# A helical minibinder against a bacterial transcriptional regulator

A lone arginine stood in a loop at one end of this site, the only positively charged side chain on an otherwise acidic and neutral surface. Nearby ran a helix carrying a small hydrophobic patch, bordered by carboxylates. That surface belonged to our target, a bacterial transcriptional regulator, and facing it was a minibinder of 76 residues.

The target sequence was: MRLNKASLFALFAVLELASDPERQLSTGEIASKYGVSPHHLAKIMRDLVHEGLVQAVRGVGGGYRFSGNIQRTTLLDIIQMFENLESELDVPHGSPLDVPILAELKSIANEIDDLTKAVLDTITLETALKGARQRAEI

The binder started as: SEEEIKQAQLLEDERRILRSLRVFHRHLRMNKGRLRIAEEAGDEEAARKARALIRQVKFNIAFAQAKLAEVRARRQ

Backbone model:
């Protein structure tokens, strides 16, 4: 699976903030750490605020703080904000009859999509953070 | 109440994990069928690919079962 930039940047921001929920970080600080455009990240942060995953901190210093729940939020919850994972094959409708080969291809595509969603929905932010911490200890 | 909200959330978490497990078990059955076909045809490359997918989905099942046990323990 290949994530678009918005999904990837959202995962970076949410996991970075969730790793220390009391910490405030600006868009610029997060963008600098992960080598991403601050402009693109700012748009993504607005969506994350709207979904309640982060909150904007007003006043001197500014920035963002994690406001989600690492034990319940999954990678699927975040990725689905920025990816269409329910793609179906667009079938040319030159014939109204279902062709057995096309039906098989649709079934295969759906099983791949279902498997991708099922895996992502078992990985909470807590699980991903534990994995990152373990890699840092090597 | 807070306890009623917590129990509703844990129940929903359990339902999501069970949905993922249904998908994994369907995929396991599918690839076991593909393995049988490949073995009957003597197609060693297809058999190797099917075995690799079976191993991967078995890891996914075990991981999801561990998460399910965690959620069920929190509900009790």
């Amino acid at each position: 699976m290949r994530l678009n930039k918005a999904s990837l940047f959202a995962l970076f921001a949410v996991l970075e903030l969730a790793s220390d929920p009391e910490r405030q970080l600006s868009t610029g600080e997060i963008a600098s750490k992960y080598g991403v455009s601050p402009h693109h990240l700012a748009k993504i942060m607005r969506d994350l605020v709207h979904e309640g995953l982060v909150q904007a901190v007003r006043g001197v210093g500014g920035g963002y703080r994690f406001s989600g729940n690492i034990q319940r939020t999954t990678l699927l919850d975040i990725i689905q904000m920025f990816e269409n994972l329910e793609s179906e094959l667009d079938v040319p409708h030159g014939s109204p009859l279902d062709v057995p080969i096309l039906a098989e291809l649709k079934s295969i595509a759906n099983e791949i999509d279902d498997l991708t969603k099922a895996v992502l929905d078992t990985i909470t932010l807590e699980t991903a953070l534990k994995g990152a911490r373990q890699r840092a200890e090597i | 109440s807070e306890e009623e909200i917590k129990q509703a959330q844990l129940l929903e978490d359990e339902r999501r994990i069970l949905r993922s497990l249904r998908v994994f078990h369907r995929h396991l059955r599918m690839n076991k069928g593909r393995l049988r076909i490949a073995e009957e045809a003597g197609d060693e490359e297809a058999a190797r690919k099917a075995r690799a997918l079976i191993r991967q989905v078995k890891f996914n099942i075990a991981f999801a079962q561990a998460k399910l046990a965690e959620v069920r323990a929190r509900r009790q």

All the structures and effects on binding that follow were inferred by computation, and none was observed in an experiment. Each variant was built on, and compared with, the best design so far, which I will call the template. Mutations always refer to the binder.

## The hydrophobic patch and its acidic border

We begin with R26K, R34L, N60S and A64M, which together ranked far lower than the starting template. Binder R26 had formed salt bridges with target E111 and D114, while the other positions made little or no contact. The variant could not be placed reliably on the target. Lysine keeps the charge but lacks arginine's broad guanidinium group, which may have mattered, although any of the mutations could have been responsible.

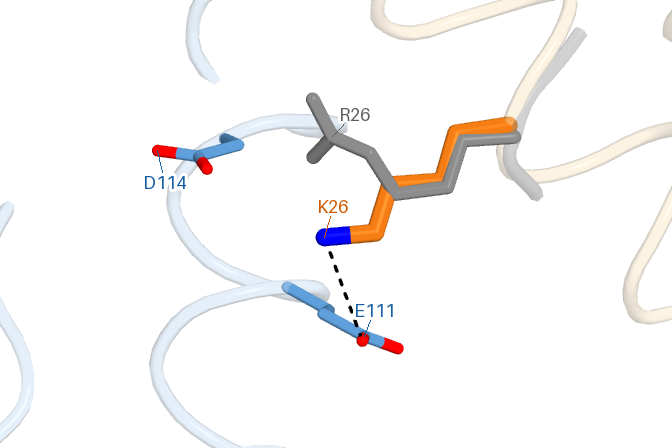
R26K beside target E111 and D114, with the old side chain in gray, the new one in orange and target residues in blue. The close-ups each come from a single predicted structure, whose polar contacts are dashed; some don't hold up in repeat predictions, and the text doesn't count them.

Q9E with H27Y came out level in the prediction, so the template stayed. Binder E9 kept the glutamine's packing against R72, that lone target arginine, and added a salt bridge. Binder Y27 lay against target L115, as the histidine had. An attractive new charge pair evidently did not guarantee a higher rank.

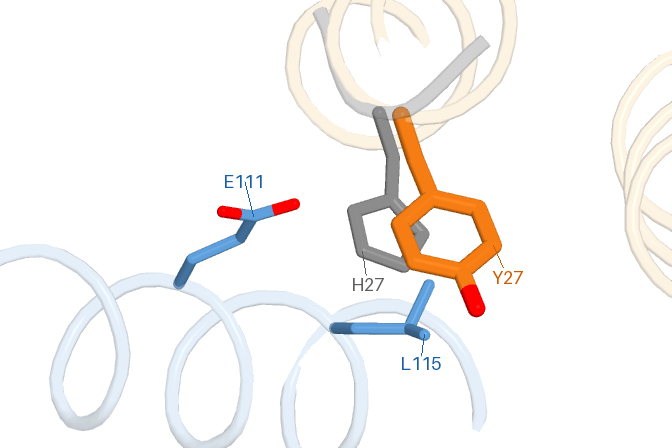
H27Y beside target E111 and L115.

With F24Y and M30F, predicted affinity was far lower. Binder F24 had sat at the heart of the patch, against target L115, A118, V119 and T122, and binder M30 had rested on target E111. No dependable arrangement emerged afterward. Burying a tyrosine hydroxyl may have been costly, as may setting a rigid ring beside the glutamate.

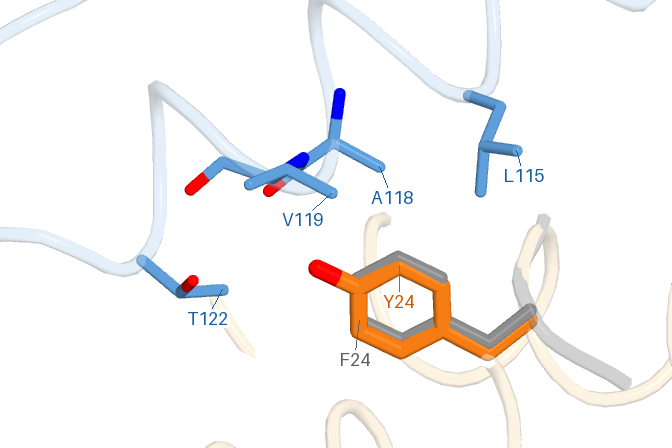
F24Y among target L115, A118, V119 and T122.

F24I and M30K, at the same positions, ranked lower. The isoleucine still reached target L115, A118 and V119 but lost T122. Binder K30 kept the packing on target E111, and binder N60 settled against target V119. My inference is that the smaller, branched side chain covered the patch less fully than phenylalanine, though its effect was not isolated.

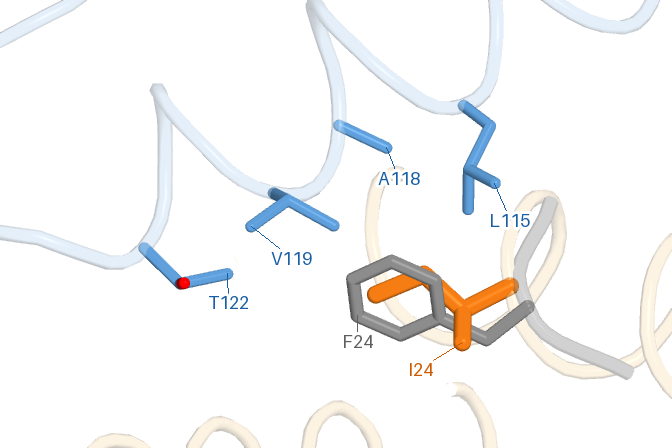
F24I among target L115, A118, V119 and T122.

Next came R16N with H27M, which fell far behind in the prediction. Binder R16 had made salt bridges to target D77 and D121 and a hydrogen bond to T74, while binder H27 had leaned on target L115. The variant had no convincing position on the target. Asparagine, short and neutral, would be a poor substitute for an arginine spanning acidic side chains.

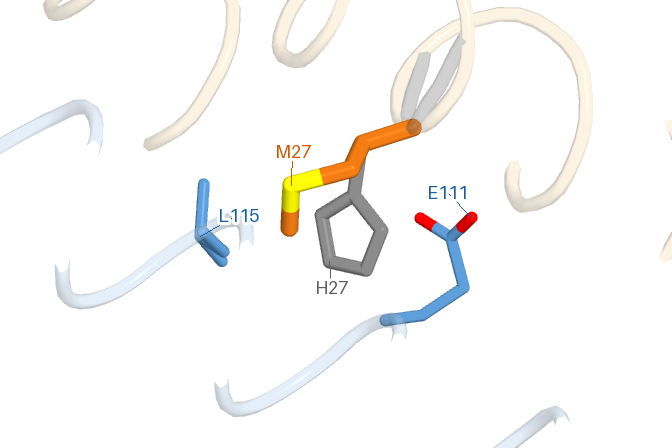
H27M near target E111 and L115, with the variant laid onto the earlier design's pose.

R16T with H27V also ranked far lower, and its placement was just as uncertain. Threonine offered neither the reach nor the charge to join target D77 and D121. Notice, though, that position 27 had changed both times, so the lost arginine could not take all the blame.

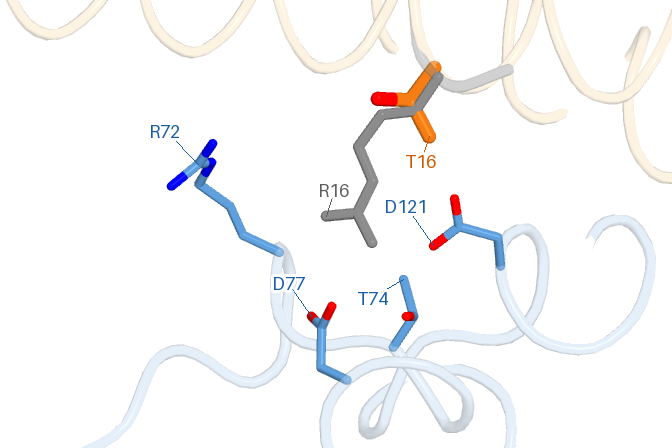
R16T near target R72, T74, D77 and D121.

For H27L with R74S, predicted affinity was again much lower, and no reliable complex was found. Binder R74 had only grazed target Q71 and E126. Leucine might seem a natural partner for target L115, yet methionine, valine and leucine at position 27 had all accompanied large drops, whereas tyrosine had not. That suggested a preference for a flat ring with a polar group.

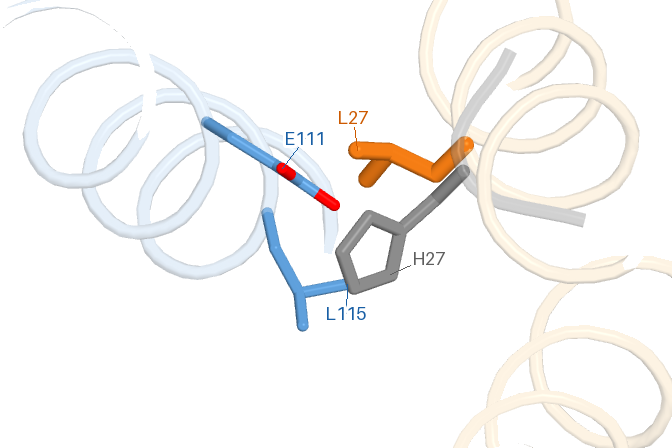
H27L beside target E111 and L115.

## The threonine flank and the arginine loop

Q9E, N60Y, F63H and K67M together ranked higher and became the new template. Binder E9 again paired with target R72. On the binder's second helix, Y60 packed against target V119, which the asparagine had only brushed. Binder H63 gave up the phenylalanine's contact with target T127, but stayed against T122 and hydrogen bonded to its backbone. Binder M67 traded the lysine's hydrogen bond to T127 for packing on T122.

Since Q9E had already appeared in a variant that came out level, the closer fit around target V119 and T122 seemed the likelier explanation. No single mutation could claim the gain.

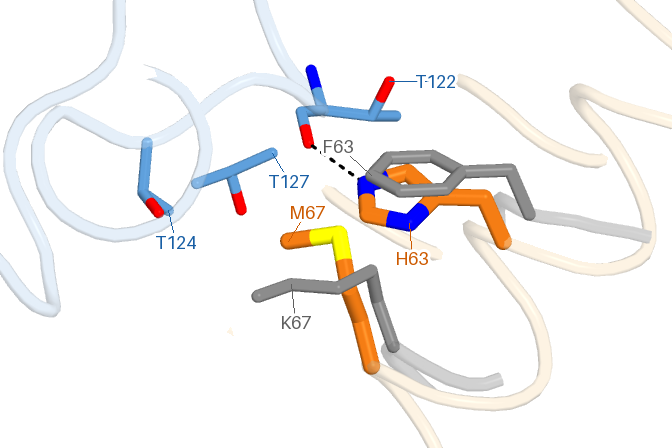
F63H and K67M near target T122, T124 and T127.

On this template, E9G with A64L came out far behind in the prediction. Glycine removed the side chain that had paired with target R72, and it also tends to destabilize helices. Binder A64 had lain just within reach of target T122, where leucine may have been too bulky. Without a trustworthy structure for the variant, both explanations remained open.

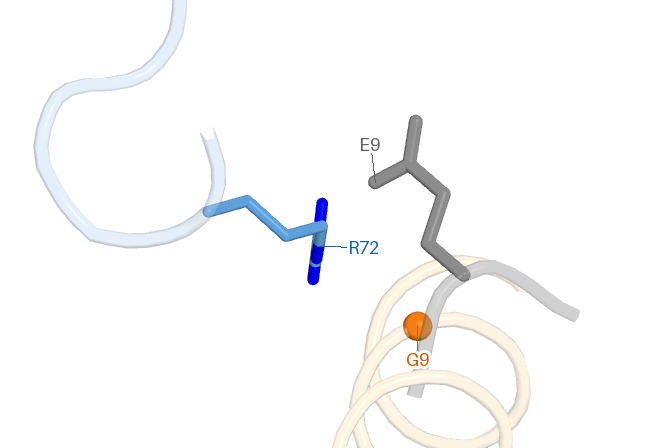
E9G beside target R72.

R16Y with R74E ranked far lower too. Binder R16 had been bridging target D77 and D121, and binder R74 had skimmed target Q71; the variant could not be positioned with confidence. Tyrosine has length but no positive charge. Every replacement at position 16 thus pointed toward a need for arginine, though each came with a second mutation.

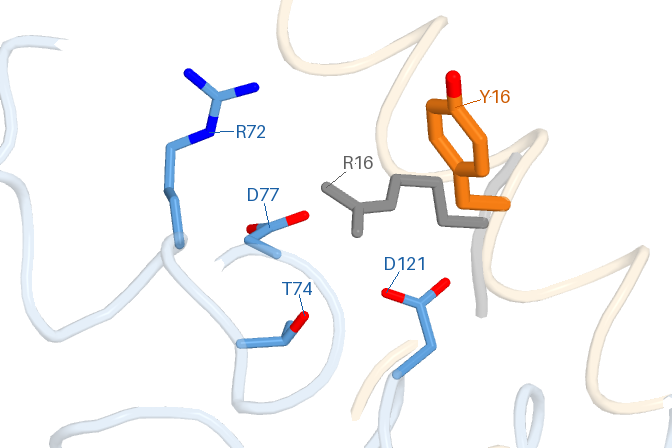
R16Y near target R72, T74, D77 and D121.

## Along the binder's first helix

Predicted affinity was higher with M30R and L53N, and both were carried forward. Where the methionine had packed against target E111, binder R30 only brushed target S107 and E111. Position 53 made no lasting contact before or after. Meanwhile, binder H27 exchanged its packing and backbone hydrogen bond with E111 for a hydrogen bond to that side chain. A positive charge plausibly suited this acidic end of the site, but the contacts did not clearly explain the gain.

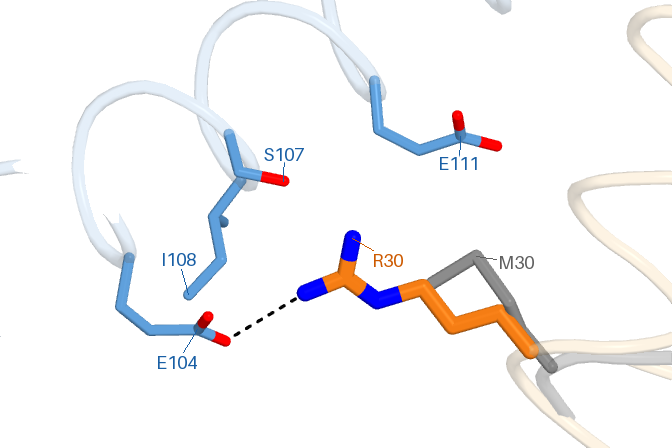
M30R near target E104, S107, I108 and E111.

S20L with R74Y ranked far below the updated template. Binder S20 had nestled against target A118 and hydrogen bonded to its backbone. Leucine touched both A118 and D121 but could not make that bond, and binder Y74 lost the arginine's glancing contact with target Q71. The helices probably approached too closely at position 20 to welcome a large side chain.

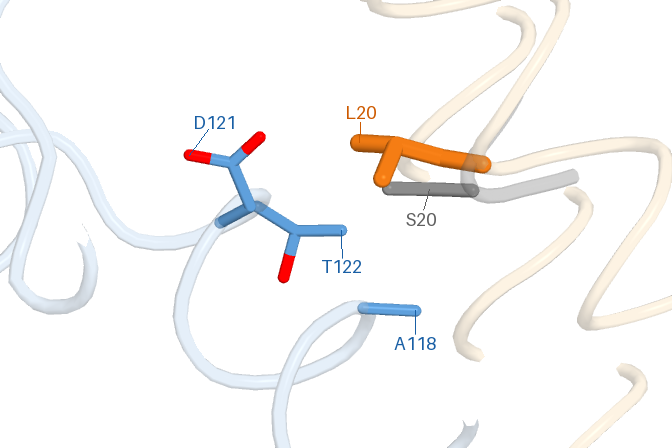
S20L beside target A118, D121 and T122.

H27Y with R75M came out ahead in the prediction and became the template. Binder Y27 gave up the histidine's hydrogen bond to target E111 and packed against both E111 and L115, while position 75 had no steady contact in either form. The larger ring may have covered this border better. Recall, however, that H27Y had earlier been part of a level result, so the gain may have depended on the intervening mutations, or on R75M.

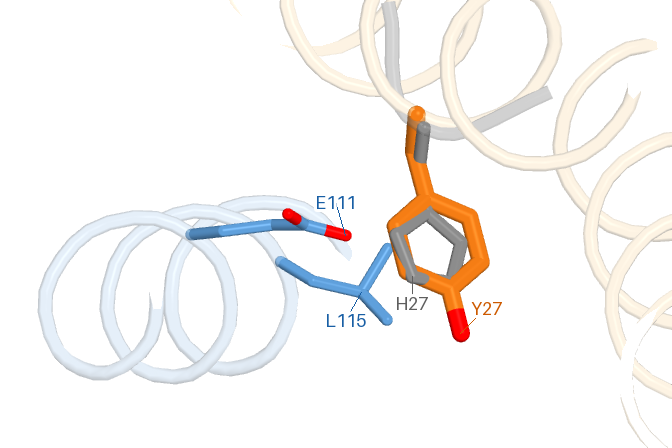
H27Y beside target E111 and L115.

E40Q with R55K left predicted affinity about the same, and neither was kept. Neither position engaged the target steadily before or after, so little would be expected of such conservative mutations.

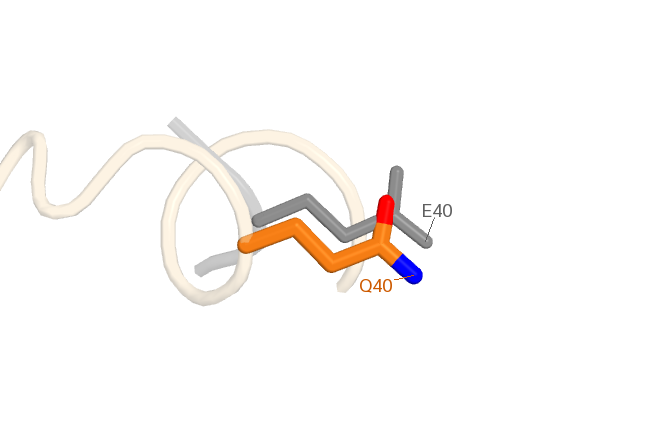
E40Q, with no target residue close enough to be drawn.

## Around target A118

S20R with V23A ranked far lower. Binder R20 looked busy: it packed against target A118, D121 and T122, formed a salt bridge with D121 and hydrogen bonded to its backbone. Binder R30 also gained a salt bridge to target E104 and packing on E111.

But the serine's hydrogen bond was gone, and binder A23 retained target D114 while losing A118. Farther away, binder H63 lost its hold on target T122, and binder D13 its packing on target R72. I read this as a bulky residue making local contacts at the expense of the overall fit.

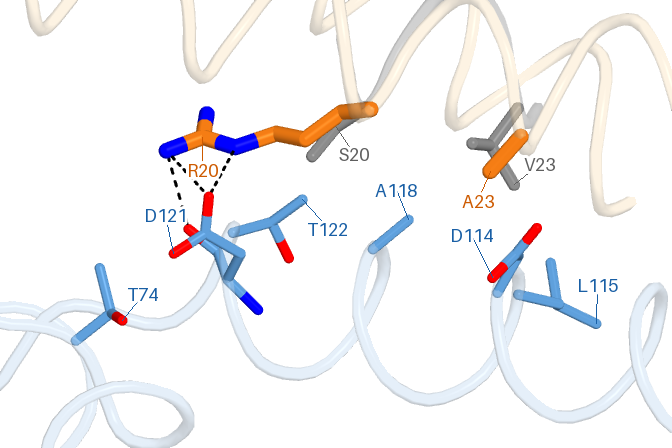
S20R and V23A among target T74, D114, L115, A118, D121 and T122.

Predicted affinity was far lower for S20P with R30A. Proline touched target A118 and T122, but had no hydroxyl for the backbone bond and may have distorted the helix. Binder R30, which in this template formed a salt bridge with target E111, became an alanine that scarcely reached it. Binder R16 also lost its hydrogen bond to target T74.

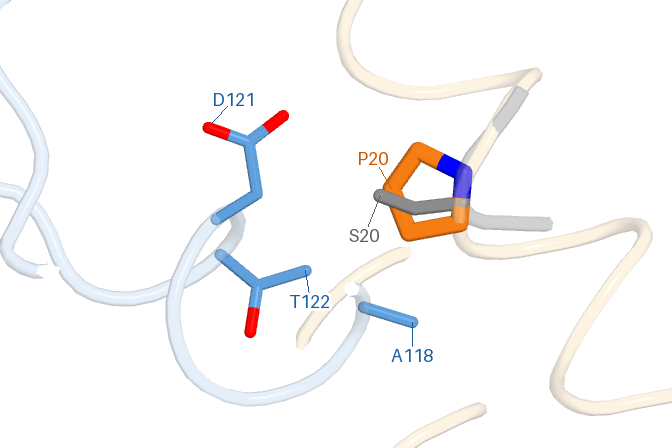
S20P beside target A118, D121 and T122.

V23A with Y60N came out behind in the prediction. Binder A23 again lost the valine's contact with target A118, and binder N60 hardly met target V119, where the tyrosine had packed. Both mutations withdrew nonpolar surface from the patch, and new packing of binder R30 against target E111 apparently did not compensate.

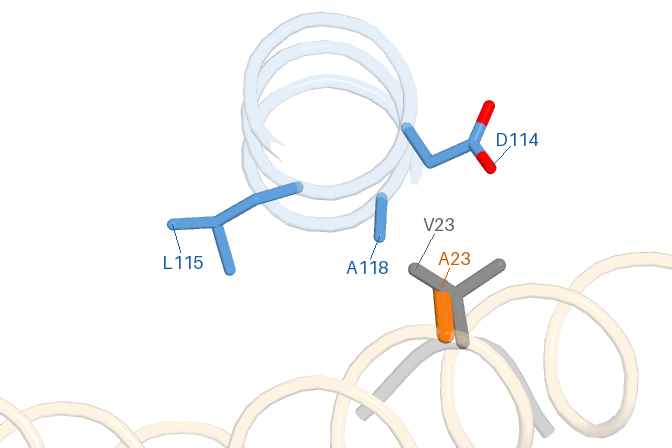
V23A beside target D114, L115 and A118.

E12D with S20N ranked lower. Position 12 made only a faint contact with target R72 either way. Binder N20 packed against target A118 and D121, and hydrogen bonded to D121 in place of the A118 backbone. The drop was milder than in the leucine, arginine and proline variants, consistent with a modest polar residue being a closer, but still imperfect, substitute for serine.

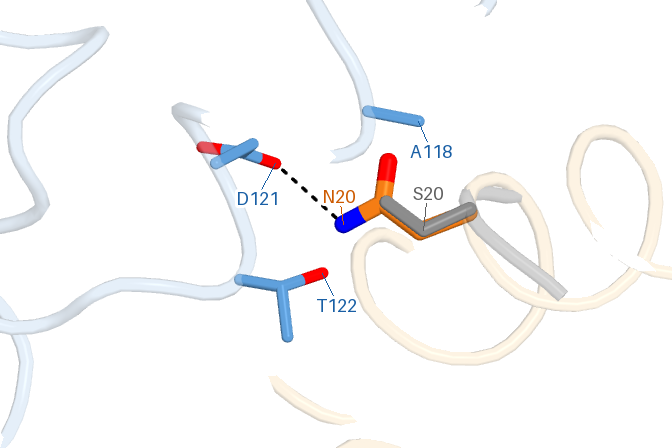
S20N beside target A118, D121 and T122.

## The whole interface

The best design overall carried Q9E, H27Y, M30R, L53N, N60Y, F63H, K67M and R75M. It ranked far higher than the starting design, and its interface was predicted with confidence.

Its sequence was: SEEEIKQAELLEDERRILRSLRVFHRYLRRNKGRLRIAEEAGDEEAARKARANIRQVKFYIAHAQAMLAEVRARMQ

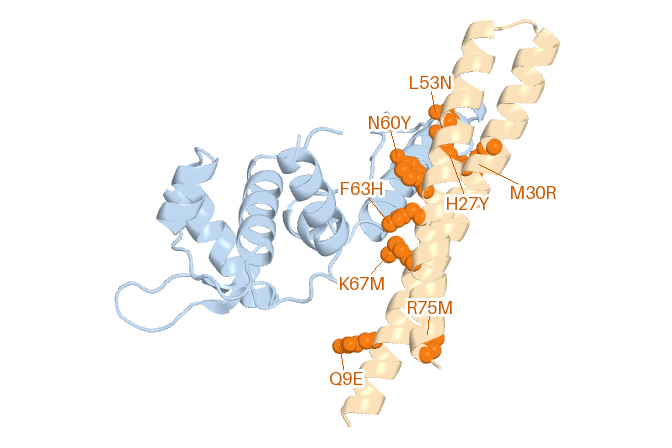
The final complex, with the target in pale blue, the binder in pale orange and the side chains that differ from the start as orange spheres.

So what did this target want? At the center, the predictions favored nonpolar cover for target L115, A118 and V119, supplied by binder F24 and V23, with aromatic Y27 and Y60 alongside. They favored a small hydrogen bond donor at position 20, where serine reached the backbone of target A118. On the flank, binder H63 and M67 closed around target T122.

Around that center, the predictions favored complementary charge. Binder R16 spanned target D77 and D121, and binder R19, R26, R30 and R34 lined the acidic border formed by D121, D114 and E111. Binder E9 and D13 answered the target's lone arginine, R72.

Because mutations always came in groups, the cautions remained inferences. The predictions argued against bulk or proline at position 20, a neutral residue at 16, aliphatic side chains at 27, replacing the phenylalanine at 24, and trimming the side chains at 23 and 60. Above all, they favored preserving the close fit at the center over adding contacts that disturbed it.